# Mutating a minibinder against an ArsR family regulator

The target is a bacterial ArsR family transcriptional regulator.

Target sequence: MEFSETEMELLELQADILKMLSNPKRLAIVHILREQERTVGELIKITGYPAANISQHLSLLKSKGLVVTRREGTYIIYALSSPKLDQACDIMREVLMEQLEHKKNLMAKAM

Starting binder, 78 residues: DLIEIFLEGDEDIQDFFYELLDIFKVFEEEGEDLESSFQDFYYSSIGGEYSEYAEEFYDLYENDKEKFDELIEAYKNQ

Here is the predicted structure of the unmutated complex.
């Protein structure tokens, strides 16, 4: 194996973060928070997901450092921890769109 | 005593109480069966002490309005 013990630990941490983004409901929450910070109640209303699911997904995202919170009055406000999460989501979406366009072009030629 | 648990709780416990109120307001606004919606919430994915706190929160709302209002006032004064 070419990786050091430290390098393997970093890869494991990165893989853990990527696993957080591999759930469609968690990804939807990230996309919503990209546009504006939200409370748990707002996320429930916007997504229509069960309150328990939203609460659990937010807890997981916070535990991995992908979201941060602050208190405002009697509310807890969630926001993305870094603007770079916006950029990463955009790049992943662009890769998807390129693949869909390529497939669409192949299908058009076959007609 | 739910008020004492809230006031003496750590940041995680206090944040849970704030979010519990936020969730309660959503159920109330949407005109859902509040009891059923709250039961689904605290039985489906919350365990241990937090499940007991959510259950007591609803029981307080339903059965002791004066104490419930006192809890909400404690939230505002924190």
């Amino acid at each position: 194996m070419e990786f050091s013990e430290t390098e393997m630990e970093l890869l494991e941490l990165q893989a853990d973060i990527l696993k957080m983004l591999s759930n469609p409901k968690r990804l939807a929450i990230v996309h919503i928070l990209r546009e504006q910070e939200r409370t748990v109640g707002e996320l429930i209303k916007i997504t229509g997901y069960p309150a328990a699911n939203i609460s659990q997904h937010l807890s997981l995202l916070k535990s991995k450092g992908l979201v941060v919170t602050r208190r405002e009055g009697t509310y807890i406000i969630y926001a993305l921890s870094s603007p770079k999460l916006d950029q990463a989501c955009d790049i992943m979406r662009e890769v998807l769109m390129e693949q869909l366009e390529h497939k669409k072009n192949l299908m058009a030629k076959a007609m | 005593d739910l008020i004492e648990i809230f006031l003496e709780g750590d940041e995680d416990i206090q944040d849970f109480f704030y979010e519990l109120l936020d969730i309660f307001k959503v159920f109330e606004e949407e005109g859902e069966d509040l009891e059923s919606s709250f039961q689904d919430f605290y039985y489906s994915s919350i365990g241990g002490e937090y499940s007991e706190y959510a259950e007591e929160f609803y029981d307080l709302y339903e059965n002791d309005k004066e104490k419930f209002d006192e809890l909400i006032e404690a939230y505002k004064n924190q």

All structures and binding outcomes here are computed predictions, not measurements.

## The binder's helix 2

Q: Is the Gln14Asn variant predicted to retain, exceed or fall short of the starting design's binding?

A: It falls far short. Binder Gln14 hydrogen-bonds to Arg71 on a target strand. Asparagine has the same amide but one carbon less of reach, which may matter, though the variant yields no reliable complex to inspect.

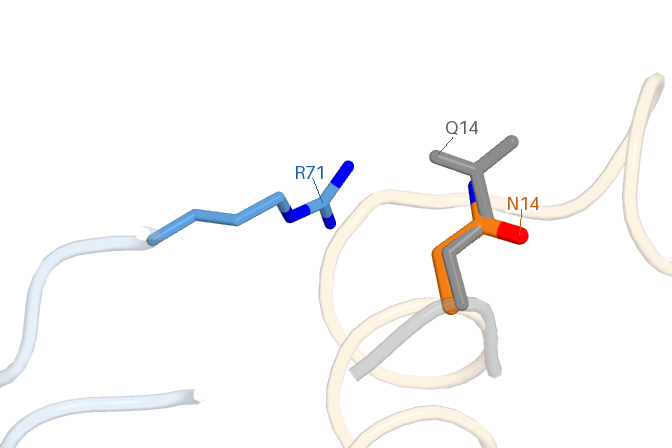
Gln14Asn beside target Arg71, with the old side chain gray, the new one orange and target residues blue. Here and below, any dashes link polar atoms that lie close in one sampled model; the description keeps to bonds found in a majority of the models.

Q: How does Glu19Asp affect predicted binding strength?

A: It increases, and this becomes the running best. The shorter acid still packs against target Val40 and Tyr78 and hydrogen-bonds to the latter, but leaves target Ile76. Binder Asp12 gains a salt bridge to target Lys62, and binder Phe41 reaches target Ser55, suggesting that the binder settles more snugly.

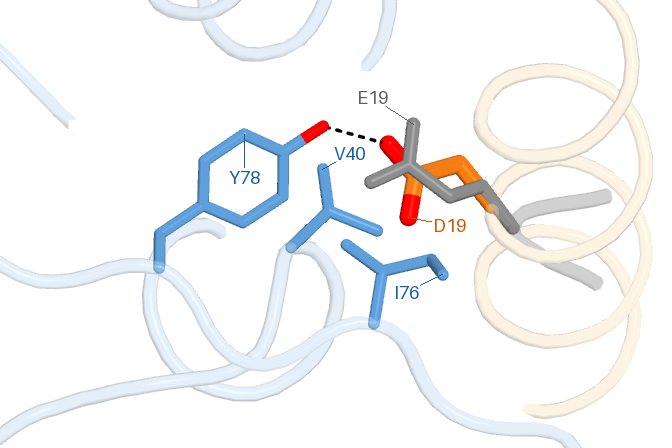
Glu19Asp with target Val40, Ile76 and Tyr78.

Q: Is Glu30Lys predicted to be affinity-enhancing, affinity-reducing or affinity-neutral?

A: Strongly affinity-reducing. Binder Glu30 grazes target Lys45, whereas the lysine grazes target Ile44. Placing a positive charge near Lys45 may be the cost, and a new contact between binder Tyr50 and target Ser59 does not compensate.

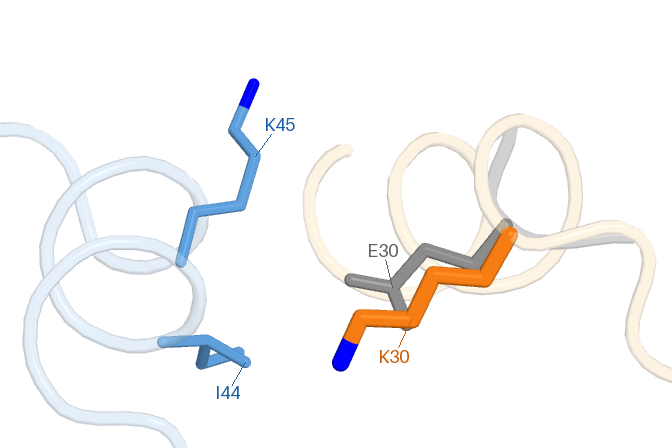
Glu30Lys with target Ile44 and Lys45.

Q: Plainly, does Glu29Leu help or harm predicted binding?

A: It harms it badly. Binder Glu29 forms a salt bridge with target Lys45, which uncharged leucine cannot do. No dependable binding arrangement emerges, so that ion pair is probably important.

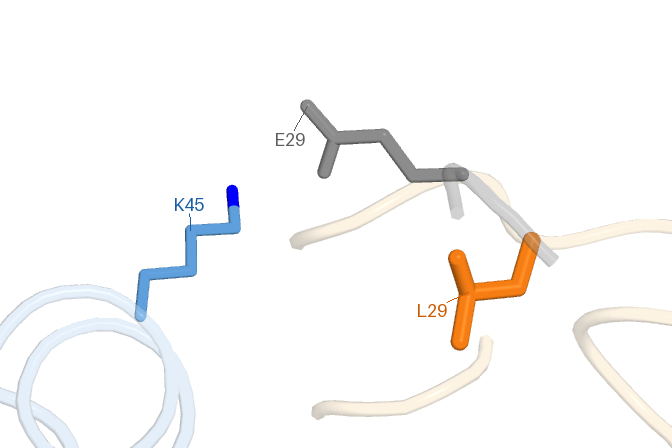
Glu29Leu, laid onto the earlier design's pose, with target Lys45.

Q: May I ask whether Asp19Met reduces the binder's predicted hold on the target?

A: Yes, greatly, and the binder's placement becomes uncertain. Both aspartate and glutamate here hydrogen-bond to target Tyr78. Methionine could pack against target Val40, but its sulfur is a poor acceptor, so this position seems to need more than a greasy contact.

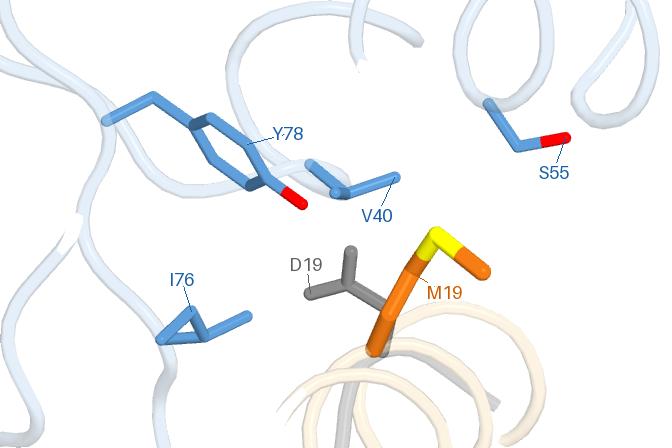
Asp19Met with target Val40, Ser55, Ile76 and Tyr78.

## The binder's helix 3

Q: Is Phe41Ile expected to match, exceed or fall short of the running best's binding?

A: It falls far short, with no convincing complex. Binder Phe41 lies against Ala51, Ala52 and Ser55 on a target helix. These small residues leave a surface that a broad ring may cover better than a shorter, branched isoleucine.

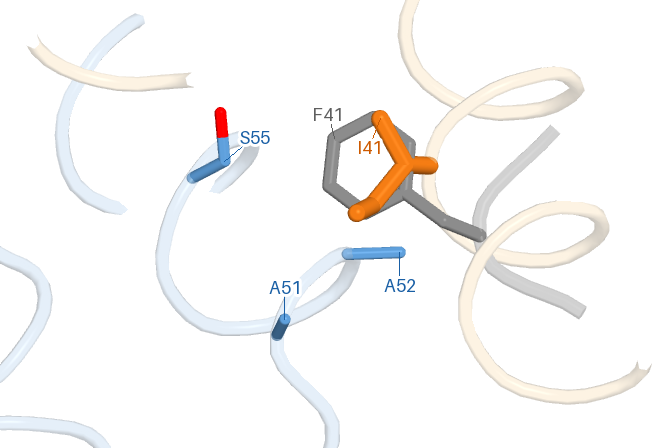
Phe41Ile with target Ala51, Ala52 and Ser55.

Q: What does Ser45Asn do to computed binding strength?

A: It decreases sharply, and the model cannot place the binder reliably. Binder Ser45 only brushes target Ala52 and Gln56. Asparagine may be too bulky for the gap, but such light contacts leave the cause unclear.

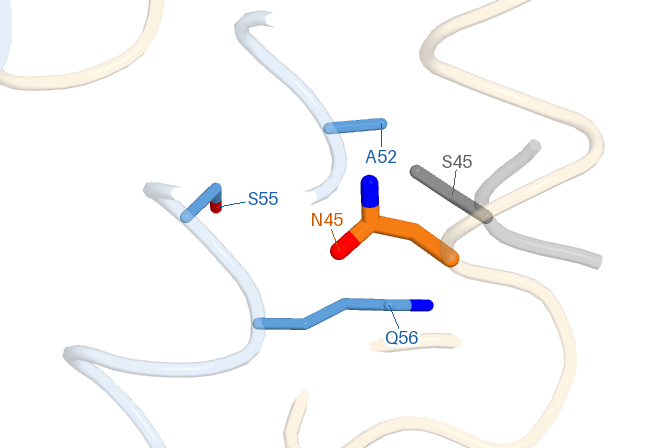
Ser45Asn with target Ala52, Ser55 and Gln56.

## Helix 2 and the binder's C-terminus

Q: How would you categorise the predicted effect of Glu11Trp on affinity?

A: Strongly affinity-reducing. Binder Glu11 has no persistent contact with the target, yet tryptophan leaves the complex poorly defined. Contacts do not explain this, though trading an acid for a large ring may suit the neighbourhood of target Lys62 and Arg71 badly.

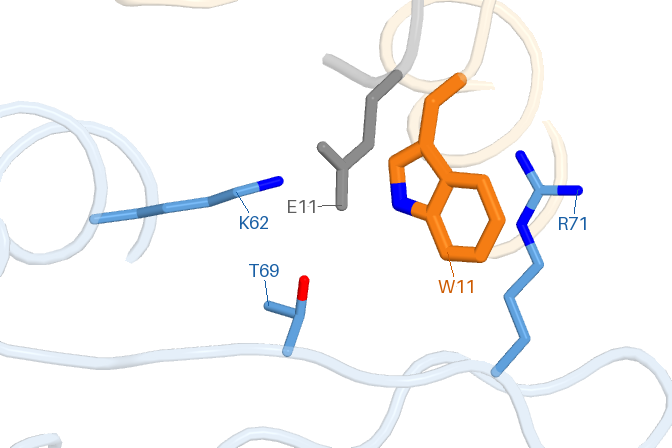
Glu11Trp with target Lys62, Thr69 and Arg71.

Q: Does Gln78Asn help or harm modelled binding?

A: It helps, and is carried forward. Gln78, in the loop that ends the binder, hydrogen-bonds through its backbone to target Arg71, while Asn78 only skims that residue in this trial. The contacts do not account for the gain.

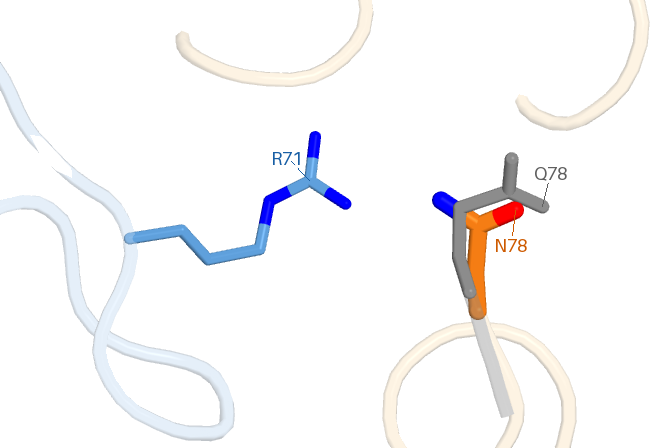
Gln78Asn with target Arg71.

Q: If you don't mind my asking, is Asp15Pro expected to loosen the binder's hold?

A: Yes, severely, leaving no trustworthy pose. Binder Asp15 forms a salt bridge with target Lys62 and rests against target Ile76. Proline removes the charge and the backbone NH that helps hold helix 2 together, and either loss could be responsible.

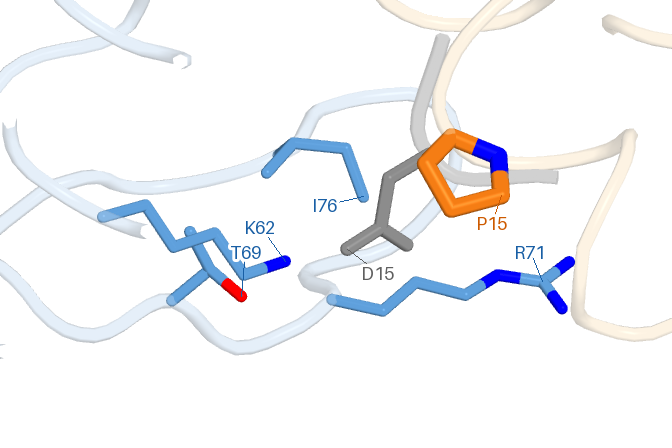
Asp15Pro with target Lys62, Thr69, Arg71 and Ile76.

Q: Does Asp22Gln retain, exceed or fall short of the running best's predicted binding?

A: It falls short. Binder Asp22 hydrogen-bonds to target Thr39 and the backbone of target Gly41, at the start of a helix. Glutamine keeps the packing against target Val40 and Tyr75 but loses both bonds, and binder Lys25 loses its bond to that tyrosine. A short acid probably suits this spot because helix starts expose backbone NH groups and favor negative charge.

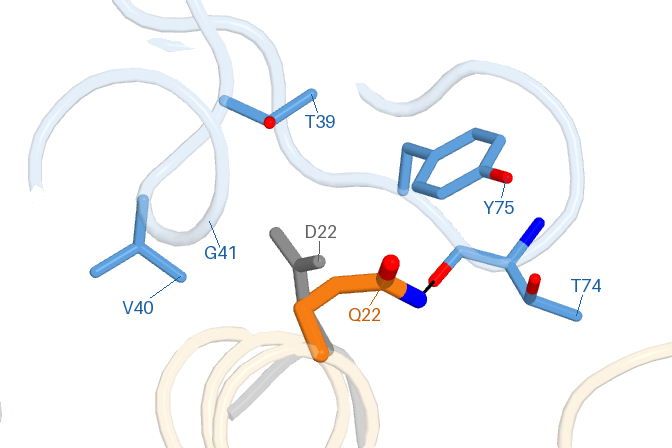
Asp22Gln with target Thr39, Val40, Gly41, Thr74 and Tyr75.

Q: What is the impact of Lys76Glu on predicted binding strength?

A: It is essentially unaffected, and the running best keeps Lys76. Either residue at this position in binder helix 5 makes only glancing contact with target Thr74, which may be why reversing the charge matters little.

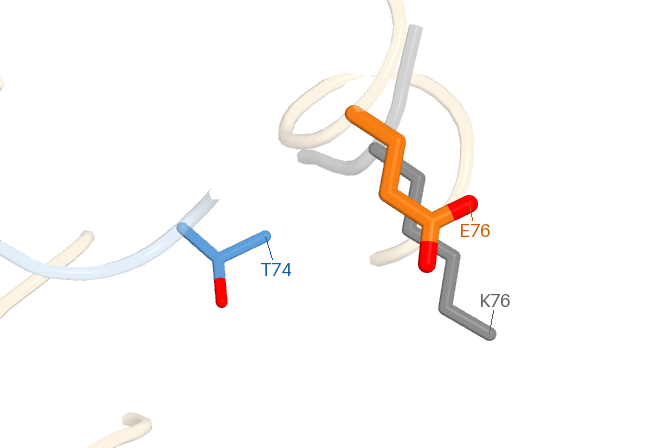
Lys76Glu with target Thr74.

## Along binder helices 3 and 2

Q: Is Ser44Gly computed to enhance affinity, reduce it or leave it alone?

A: It enhances it, and joins the running best. Binder residue 44, in helix 3, hydrogen-bonds to target Gln56 through its backbone both before and after. Dropping the side chain might ease the approach to the target helix, but the unchanged contacts offer no explanation.

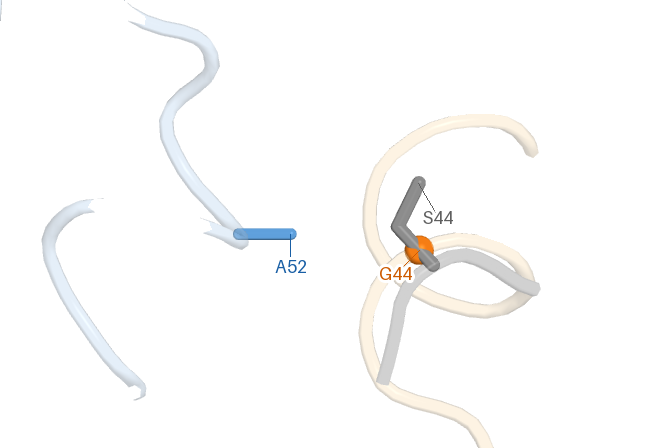
Ser44Gly with target Ala52.

Q: In plain terms, does Asp15Glu help or harm predicted binding?

A: Neither, really, so Asp15 stays. Both acids pair with target Lys62, hydrogen-bond to target Thr69 and lie against target Ile76. Glutamate adds packing on Thr69, and binder Glu11 gains a salt bridge to Lys62, without clear benefit. Unlike proline, either acid seems to supply what this position needs.

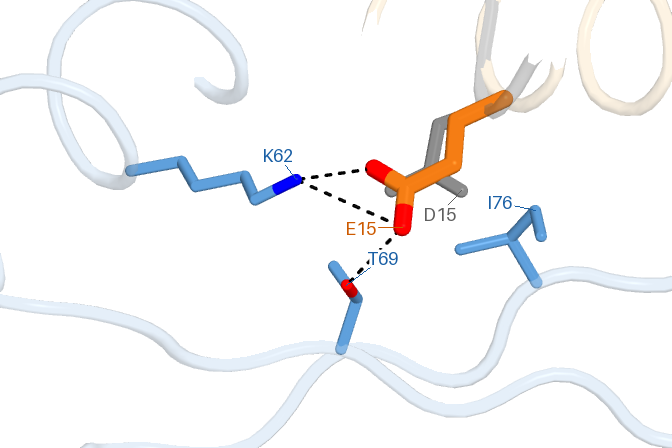
Asp15Glu with target Lys62, Thr69 and Ile76.

Q: Might I ask whether Lys25Arg weakens the modelled hold on the target?

A: No, it stays about the same, and Lys25 is kept. The binder's lysine hydrogen-bonds to target Tyr75. Arginine keeps that bond, packs against the tyrosine and also bonds to target Thr74, while binder Asp22 gains a bond to the target's Val40 backbone. Extra contacts need not improve a prediction, perhaps because exposed polar groups are already well served by water.

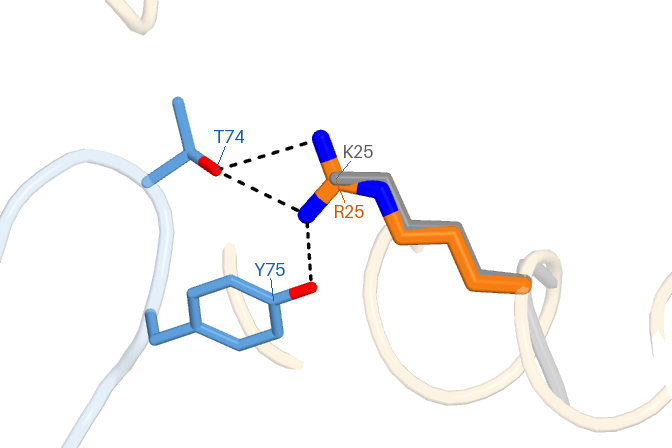
Lys25Arg with target Thr74 and Tyr75.

Q: Is Val26Trp predicted to keep, exceed or fall short of the running best's binding?

A: It falls far short. Binder Val26 sits against target Gly41, whereas tryptophan lies against target Ile44. Binder Asp22 gains a bond to the target's Val40 backbone, but binder Glu29 loses its salt bridge to target Lys45. The large ring probably disrupts a close fit that valine allows.

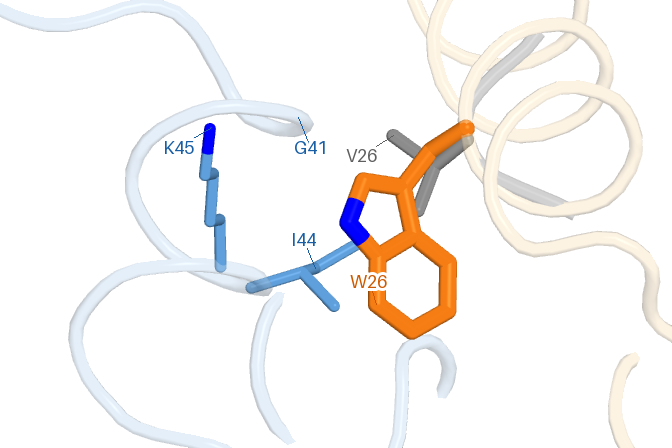
Val26Trp with target Gly41, Ile44 and Lys45.

## The whole interface

The best design carries Glu19Asp+Ser44Gly+Gln78Asn. It is predicted to bind far better than the starting design, with a confidently modelled interface.

Its sequence: DLIEIFLEGDEDIQDFFYDLLDIFKVFEEEGEDLESSFQDFYYGSIGGEYSEYAEEFYDLYENDKEKFDELIEAYKNN

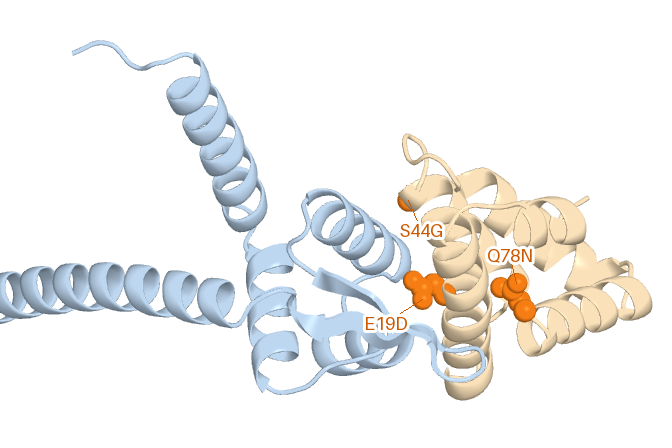
The final complex, with the target pale blue, the binder pale orange and side chains that differ from the start as orange spheres.

The predictions favor an acidic face on binder helix 2. Asp12 and either acid at 15 pair with target Lys62, and Glu29 pairs with target Lys45. Short acids do best among those tried at 19, facing target Tyr78, and at 22, facing target Thr39 and Gly41. Lysine or arginine at binder position 25 serves target Tyr75.

The modelled packing comes from a compact Val26 against target Gly41 and an aromatic Phe41 over target Ala51, Ala52 and Ser55. Binder Tyr18, Ile23 and Phe27 also pack against the target but are untested. Small residues are favored at binder positions 44 and 45, as is asparagine at 78, whose backbone bonds to target Arg71 in the final model. Binder Gln14 is worth keeping, although it shows no steady contact in that model.

The predictions argue against removing the interface acids, adding positive charge near target Lys45, and placing proline at binder position 15 or tryptophan at 11 or 26.